The first residue to look at here is a tryptophan: a big, flat aromatic side chain on a helix, with isoleucine, histidine and charged residues nearby. The target is an HD domain protein from Archaea, and the binder is a 65-residue minibinder.

Target sequence: MDAKTKNAILLAAKTLLTDPTHDFSHAQRVERLCIKIAKTEKSADTSILFAASYLHDIGYSRDYEMHHSLGAKMAEKILKGCSFPKEKIPAVCSCISKHRFSTAHKGETIEEKILQDADKLDSMGAIGIARCYYWTGQRKLPLQIAHAHFPEKLLKLSSLMNTKEGKKIAKERHAYMQKFLAILD

Starting binder: QKYTLSELLYAYLKYRQARRKGEPPSPKLKRIARESGYKTMEDLAKALEKDPEFKKLWREYKDQP

Computed backbone of the complex, before any changes:
């Protein structure tokens, strides 16, 4: 993928990712995790992973039932407006529409599986802990609300990995969260 | 009336944890339900799932990182 197309996608992400817990740095970490996982998944299309990584959260808002499908529609418009291969746009949009834990959609393509793993991995380990407490603090909620998020979601994520490399990284990040929780107790 | 929205969210989360473990609601959860005007924590939970303000908070909570 050429630099002009990459820069258009990056600019859109920087502009549209305004929530601190779903920001540009989260998109960057997801892309790096996608690259790491894709090294053992040779059929994975890196152009699709790049676009999906940076655009997956552009629809994020407080009315989330509608906004993951809206995010896919927004991504479609962005990608049609630049030199991104038009035949790959549906695959990027499918990745975006299926990425969220709360919607329970199973990834079917290798790119969907990799994005789901990468996104879940960024909710785990040290960064996942930091993001959890930051989200709770943004809403002025008490600490025990953050503590409850671990059994509600974060401690389930390791068992939901699609890929072999995702499982390996998740095991390490899960163990870190368990150690953190044991110290808090 | 007696509990804030965040207190009800916490009670709801503790209820969900008990259900996942196959355990009955704690005495504290039963008291919260009764003081909220419901016979059981299950009844309170069902009412919360229909309340517009609680639904909004719950959707945001589920969709956090």
């Amino acid at each position: 993928m050429d630099a002009k197309t990459k820069n258009a996608i990056l600019l859109a992400a920087k502009t549209l990712l305004t929530d601190p817990t779903h920001d540009f740095s989260h998109a960057q970490r997801v892309e790096r995790l996608c690259i790491k996982i894709a090294k053992t998944e040779k059929s994975a299309d890196t152009s699709i992973l790049f676009a999906a990584s940076y655009l997956h959260d552009i629809g994020y808002s407080r009315d989330y039932e509608m906004h993951h499908s809206l995010g896919a529609k927004m991504a479609e418009k962005i990608l049609k407006g630049c030199s991104f291969p038009k035949e790959k746009i549906p695959a990027v949009c499918s990745c975006i529409s299926k990425h969220r834990f709360s919607t329970a959609h199973k990834g079917e393509t290798i790119e969907e599986k990799i994005l789901q793993d990468a996104d879940k991995l960024d909710s785990m380990g040290a960064i996942g802990i930091a993001r959890c407490y930051y989200w709770t603090g943004q809403r002025k909620l008490p600490l025990q609300i953050a503590h409850a998020h671990f059994p509600e979601k974060l401690l389930k994520l390791s068992s939901l990995m699609n890929t072999k490399e995702g499982k390996k990284i998740a095991k390490e990040r899960h163990a870190y969260m368990q150690k953190f929780l044991a110290i808090l107790d | 009336q007696k509990y804030t929205l965040s207190e009800l969210l916490y009670a709801y989360l503790k209820y969900r944890q008990a259900r996942r473990k196959g355990e009955p609601p704690s005495p504290k959860l039963k008291r919260i339900a009764r003081e909220s005007g419901y016979k059981t924590m299950e009844d309170l939970a069902k009412a919360l799932e229909k309340d517009p303000e609680f639904k909004k908070l719950w959707r945001e909570y589920k969709d956090q990182p």

In the starting model, the binder's helix 1 lies along the target's Ile145, Ala148 and Glu152. Its helix 4 and C-terminal tail cover the tryptophan, Trp135, and reach His149. Nothing here is measured: the structures are modelled, and each gain or loss in binding is read from how well a structure prediction model rates that variant's interface. Whether any of these designs binds in reality is unknown.

## Variant 1: Leu13 to Gln, Tyr61 to Trp, Asp63 to Lys, Pro65 to Asp

Provided Leu13 to Gln, Tyr61 to Trp, Asp63 to Lys and Pro65 to Asp are all present, the binder's hold on the target is predicted to loosen greatly. The start remains the current lead. There, Leu13 packs against Ala148 and Glu152, Tyr61 and Pro65 cover Trp135, and Asp63 forms a salt bridge with the target's Arg100. The model finds no reliable placement for the replacements. One likely problem is Lys63, which puts a positive charge where Arg100 had a negative partner.

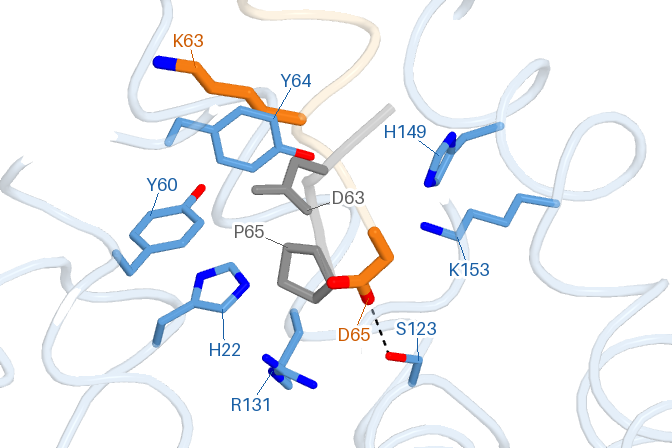
Close-up of Pro65 to Asp and Asp63 to Lys, with the old side chains gray, the new ones orange and target residues including His22, Tyr64 and His149 blue. Here and below, any dashes link polar atoms that lie close in one sampled model; only those that persist from model to model count as bonds in the text.

## Variant 2: Tyr61 to Met

With Tyr61 to Met, the overall complex is predicted to be more loosely bound, so the lead doesn't change. In helix 4, Tyr61 packs on Trp135, Ile145, His149 and Glu152, and its side chain hydrogen-bonds to the backbone of Ile145 and His149. Met61 still touches Trp135, His149 and Glu152 but loses Ile145 and both hydrogen bonds. Methionine has no hydroxyl, which probably accounts for much of the loss.

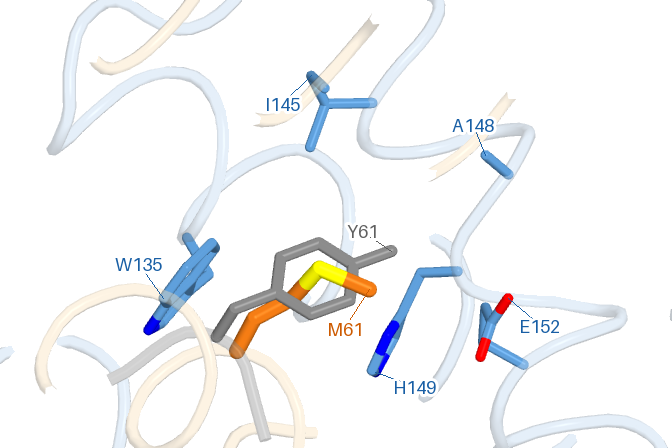
Close-up of Tyr61 to Met, with target residues Trp135, Ile145, Ala148, His149 and Glu152.

## Variant 3: Leu13 to Asp, Asp63 to Tyr

With Leu13 to Asp and Asp63 to Tyr in place, binding is predicted to fall steeply, and the start is kept again. Neither new side chain gets a dependable position, so there are no new contacts to read. The old ones offer a clue: Leu13 sits against Ala148 and Glu152, and an aspartate there would probably be repelled by the glutamate. Asp63 to Tyr also gives up the salt bridge with Arg100.

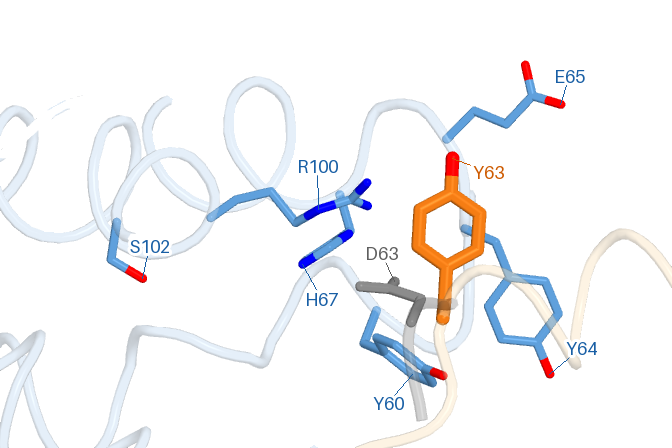
Close-up of Asp63 to Tyr, with target residues including Tyr64, Glu65, Arg100 and Ser102.

## Variant 4: Glu60 to Asp

Binding to the target is what is examined for the Glu60 to Asp variant, and the predicted result is a gain over the running best. It becomes the current lead. In helix 4, Glu60 has only marginal contact with Trp135 and Arg139, whereas Asp60 forms a salt bridge with Arg139. The backbone of Asp63 also picks up a hydrogen bond to His22, while Tyr61 loses its bond to the backbone of Ile145. The charge is unchanged, so the shorter acid probably just suits this spot better.

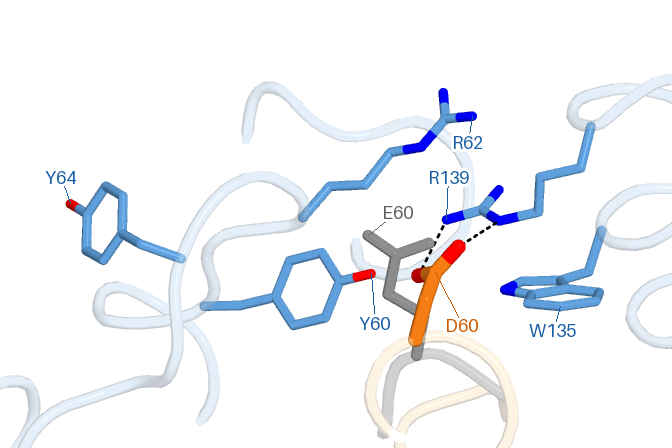
Close-up of Glu60 to Asp, with target residues Tyr60, Arg62, Tyr64, Trp135 and Arg139.

## Variant 5: Tyr10 to Glu, Leu13 to Phe, Gln17 to Arg, Arg59 to Gln

In the presence of Tyr10 to Glu, Leu13 to Phe, Gln17 to Arg and Arg59 to Gln, binding to the target appears much diminished in the prediction. The Asp60 design stays in front. Glu10 keeps Gln144 but loses Ile145, plausibly because a charged side chain suits isoleucine poorly. Phe13 adds Ile145 to its contacts, and residue 17 still only grazes Pro151. Gln59 loses Arg59's packing on Tyr64 and Glu65, along with its hydrogen bond to the backbone of Tyr64.

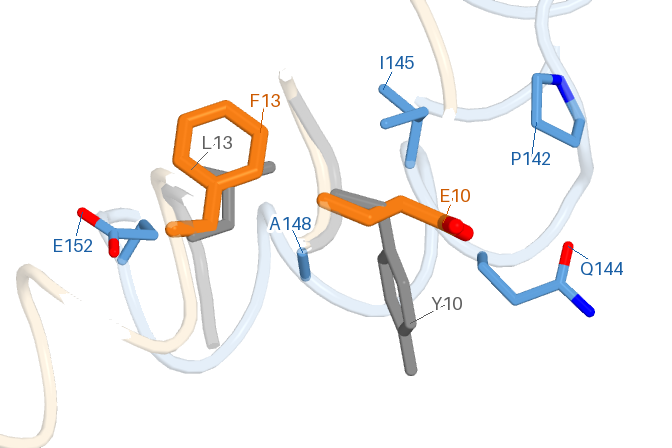
Close-up of Leu13 to Phe and Tyr10 to Glu, with target residues including Gln144, Ile145, Ala148 and Glu152.

## Variant 6: Gln17 to Phe, Tyr61 to Leu, Gln64 to His, Pro65 to Ser

Introduced into the binder, Gln17 to Phe, Tyr61 to Leu, Gln64 to His and Pro65 to Ser give a predicted affinity that is badly compromised. The lead is unchanged. Three of the four positions, 61, 64 and 65, rest on Trp135 and His149, and none of the new side chains is placed with confidence. Leucine can't replace the hydrogen bond from Tyr61 to His149, which may be part of the cost.

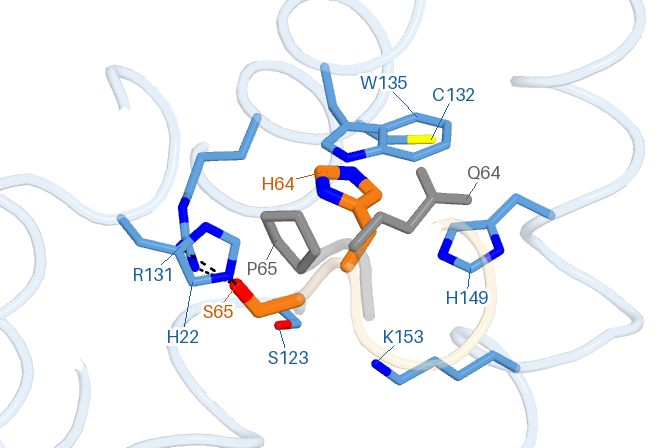
Close-up of Gln64 to His and Pro65 to Ser, with target residues including His22, Arg131, Trp135 and His149.

## Variant 7: Gln17 to Asn, Arg20 to Lys

Provided Gln17 to Asn and Arg20 to Lys are present, the binder's hold on the target is predicted to loosen a great deal, so neither is kept. Arg20, in helix 1, forms a salt bridge with Glu152 and hydrogen-bonds to the backbone of Pro151. Lys20 does neither, and is left near the like-charged Lys156. Asn17 loses the slight contact with Pro151. Lysine keeps the charge but not arginine's broad, multi-bonding head group, which seems the likelier weakness, though the pair was not separated.

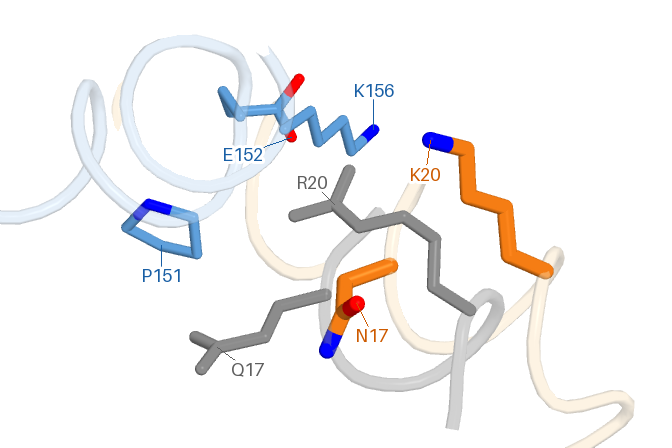
Close-up of Arg20 to Lys and Gln17 to Asn, with target residues Pro151, Glu152 and Lys156.

## Variant 8: Pro65 to Ala

With Pro65 to Ala, the overall complex seems more loosely bound, again by prediction, and the lead stands. In the tail, Pro65 packs on Thr21, His22, Arg131 and Trp135. Ala65 keeps Arg131 and adds Ser123, but loses the other three. Its backbone now hydrogen-bonds to Ser123 and Lys153 instead of His149, and the Asp60 to Arg139 salt bridge disappears as well. Alanine is probably too small to cover the tryptophan.

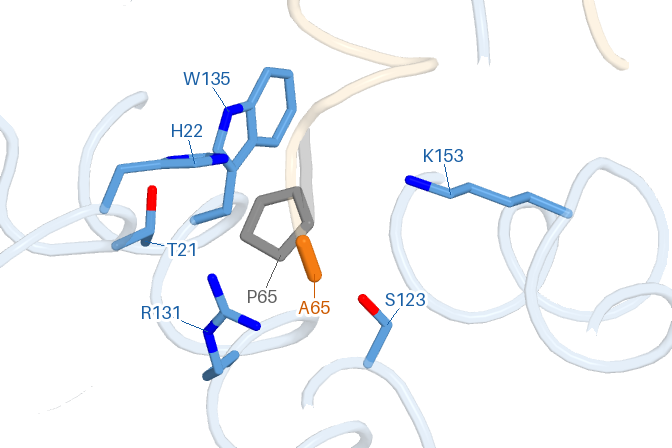
Close-up of Pro65 to Ala, with target residues Thr21, His22, Ser123, Arg131, Trp135 and Lys153.

## Variant 9: Leu9 to Gln, Arg59 to Val, Tyr61 to Gln, Gln64 to Ile

With Leu9 to Gln, Arg59 to Val, Tyr61 to Gln and Gln64 to Ile in place, predicted binding falls sharply, and the lead is retained. No replacement has a trustworthy position. Before the change, Leu9 packs on Ile145, Arg59 on Tyr64 and Glu65, and Tyr61 and Gln64 on Trp135 and His149. Swapping Tyr61 for Gln removes an aromatic ring from that surface, a plausible part of the loss.

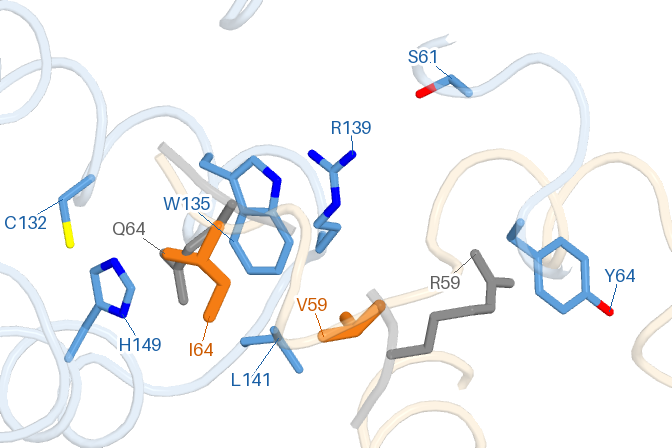
Close-up of Gln64 to Ile and Arg59 to Val, with target residues including Tyr64, Trp135, Leu141 and His149.

## Variant 10: Tyr38 to His, Asp63 to Gly

Binding to the target is what is examined for the Tyr38 to His plus Asp63 to Gly variant, and the predicted result is a gain over the running best. Both mutations are carried forward. Residue 38 lies in a loop and touches nothing on the target before or after. At 63, the hydrogen bond to His22 comes from the binder's backbone, so it survives the loss of the side chain. Gln17 now packs on Pro151, but the contacts don't really explain the gain.

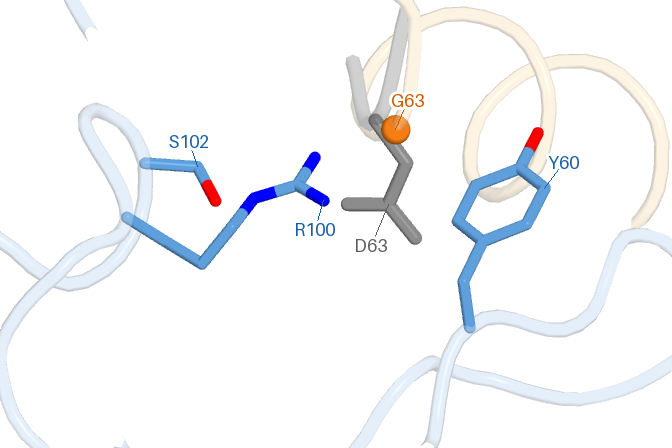
Close-up of Asp63 to Gly, with target residues Tyr60, Arg100 and Ser102.

## Variant 11: Asp60 to Val, Gln64 to Met

In the presence of Asp60 to Val and Gln64 to Met, predicted binding to the target appears about unaffected, and the lead stays as it was. Val60 gives up the salt bridge with Arg139 and packs on Trp135 instead. Met64 keeps Trp135 and His149, adds Cys132 and Ala146, and loses the side-chain hydrogen bond to His149. Extra nonpolar contact may be offsetting the lost polar bonds.

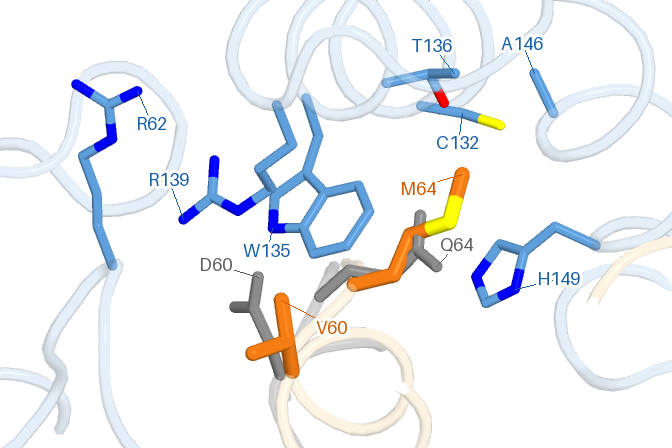
Close-up of Gln64 to Met and Asp60 to Val, with target residues including Cys132, Trp135, Arg139 and His149.

## Variant 12: Gln17 to Leu, Lys30 to Arg, Lys62 to Gln, Gln64 to Ala

Introduced into the binder, Gln17 to Leu, Lys30 to Arg, Lys62 to Gln and Gln64 to Ala give a predicted affinity that is improved. All four join the lead. Leu17 still packs on Pro151, and Gln62 now packs on Tyr64. Ala64 keeps Trp135 and its backbone bond to Lys153 but lets go of His149. Residue 30 is away from the interface. A nonpolar leucine may suit Pro151 better than glutamine, but nothing here isolates it.

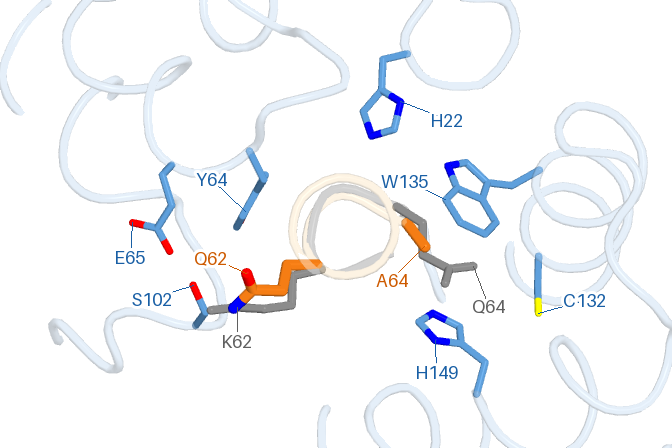
Close-up of Gln64 to Ala and Lys62 to Gln, with target residues including Tyr64, Glu65, Trp135 and His149.

## Variant 13: Leu9 to Val, Arg59 to Phe, Gly63 to Met, Ala64 to His

Provided Leu9 to Val, Arg59 to Phe, Gly63 to Met and Ala64 to His are present, the binder's hold on the target is predicted to loosen severely, and all four are dropped. Val9 still meets Ile145, Met63 adds Tyr60 and Arg100, and His64 regains His149. Phe59, however, packs on Tyr64 and loses the salt bridge with the target's Asp63 and the contact with Glu65. Losing a positive charge beside two acids is the likeliest fault.

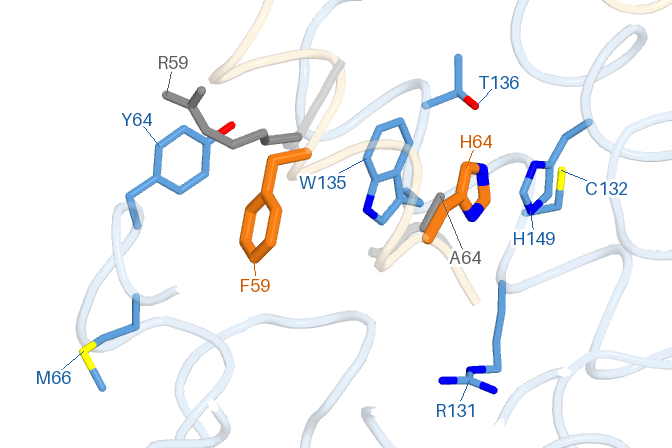
Close-up of Ala64 to His and Arg59 to Phe, with target residues including Tyr64, Arg131, Trp135 and His149.

## Variant 14: Leu13 to Phe, Leu17 to Gln

With Leu13 to Phe and Leu17 to Gln, the overall complex is predicted to be more loosely bound, so the lead holds its place. Phe13 keeps Ala148 and Glu152 and gains Ile145, while Gln17 still packs on Pro151. Elsewhere, Arg59 stops packing on Asp63 and Tyr61 loses Ile145. The bulkier Phe13 may be crowding its surroundings, though the contacts can't settle which mutation matters.

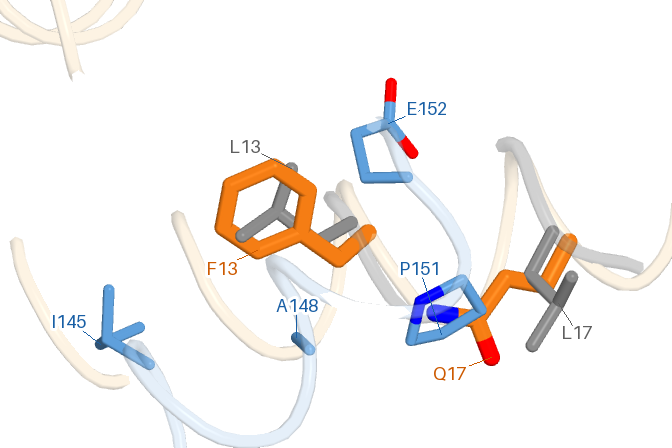
Close-up of Leu13 to Phe and Leu17 to Gln, with target residues Ile145, Ala148, Pro151 and Glu152.

## Variant 15: Leu13 to Tyr, Arg20 to Ile, Gln62 to Glu, Ala64 to Ser

With Leu13 to Tyr, Arg20 to Ile, Gln62 to Glu and Ala64 to Ser in place, binding is predicted to drop heavily. The lead is untouched. The new side chains can't be placed reliably, so only the old contacts are informative. Arg20 had a salt bridge with Glu152 and a hydrogen bond to the backbone of Pro151. Isoleucine, uncharged and nonpolar, can make neither, which is probably costly.

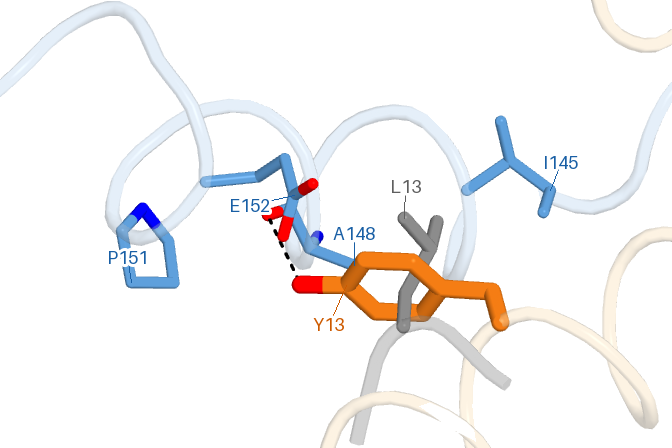
Close-up of Leu13 to Tyr, with target residues Ile145, Ala148, Pro151 and Glu152.

## Variant 16: Leu9 to Arg, Arg59 to His

Binding to the target is what is examined for the Leu9 to Arg plus Arg59 to His variant, and the predicted result is a large loss relative to the running best. The lead remains. Arg9 leaves Ile145 and only skims Trp135 and Leu141, as might be expected of a charged side chain at a greasy spot. His59 hydrogen-bonds to the backbone of Asp63 and Tyr64 but loses the salt bridge with Asp63. Ser6 and Tyr10 also lose their packing on Pro142 and Ala148.

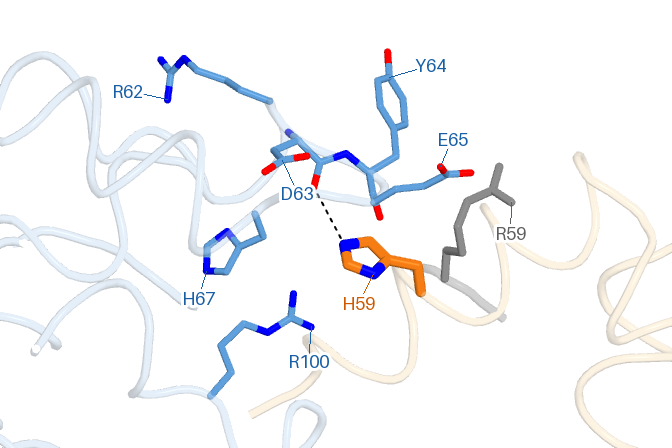
Close-up of Arg59 to His, with target residues including Asp63, Tyr64, Glu65 and Arg100.

## Variant 17: Gln62 to Phe, Gly63 to Asp

In the presence of Gln62 to Phe and Gly63 to Asp, predicted binding to the target appears greatly diminished, and neither is adopted. Phe62 swaps Tyr64 for Phe101 and Ser102. Asp63 regains a salt bridge with Arg100 and adds a hydrogen bond to Ser102, but the backbone bond to His22 is gone. Ser6, Tyr10 and Leu17 lose packing too. The bulky Phe62 may be shifting the helix, though the contacts alone don't prove it.

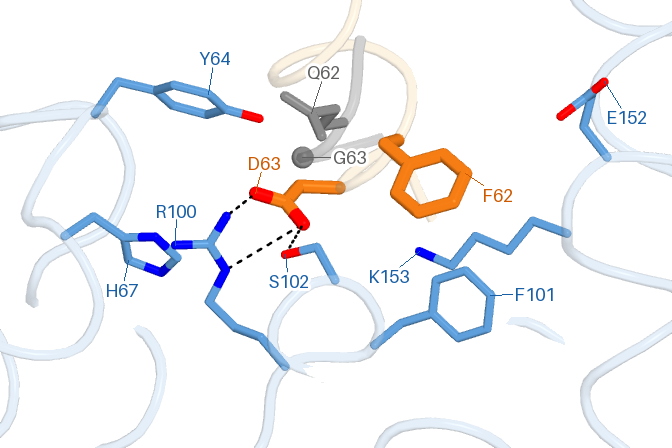
Close-up of Gly63 to Asp and Gln62 to Phe, with target residues including Tyr64, Arg100, Phe101 and Ser102.

## Where it ends up

The best design overall is the lead from variant 12. It differs from the start by Gln17 to Leu, Lys30 to Arg, Tyr38 to His, Glu60 to Asp, Lys62 to Gln, Asp63 to Gly and Gln64 to Ala, and its predicted binding is far better.

Final binder: QKYTLSELLYAYLKYRLARRKGEPPSPKLRRIARESGHKTMEDLAKALEKDPEFKKLWRDYQGAP

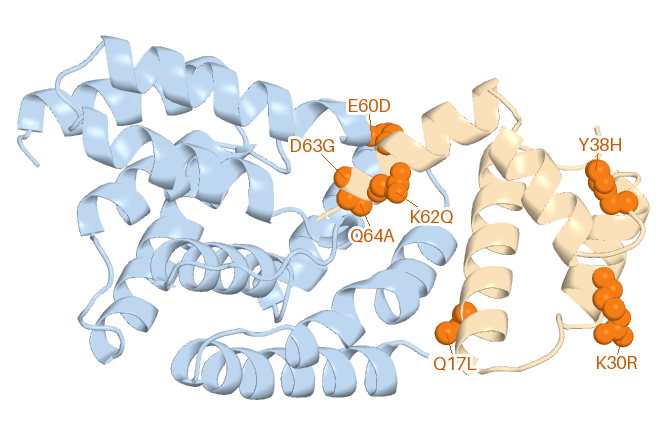
The whole final complex, with the target pale blue, the binder pale orange and the side chains that differ from the start shown as orange spheres.

## What this target wants from a binder

The predictions favor an aromatic, hydrogen-bonding Tyr61 over Trp135, Ile145 and His149, with Pro65 beside it. Tyr61 to Met and Pro65 to Ala each lose on their own, which makes these the clearest lessons.

On helix 1, the predictions favor nonpolar Leu9 against Ile145 and Leu13 against Ala148 and Glu152. Every replacement tried at either position loses, including larger aromatics at 13, but always alongside other mutations. Leu17 on Pro151 arrives in a winning group, so its own share is uncertain.

Charge needs matching. Arg20 faces Glu152, and Arg59 faces Asp63 and Glu65; every substitution at either falls well short, though never alone. Asp60, opposite Arg139, is a gain by itself, yet valine there breaks even when paired with Met64, so that salt bridge may be replaceable.

Small or modest residues look sufficient at 62, 63 and 64. Gln62, Gly63 and Ala64 all come in with gains, and position 64 also tolerates methionine alongside Val60. Larger or charged side chains at 62 and 63 appear only in losing groups once Gln62 and Gly63 are in place, even when they add contacts. What to avoid, then, is acid near Glu152, lost arginines opposite the target's acids, and a thinner cover over Trp135.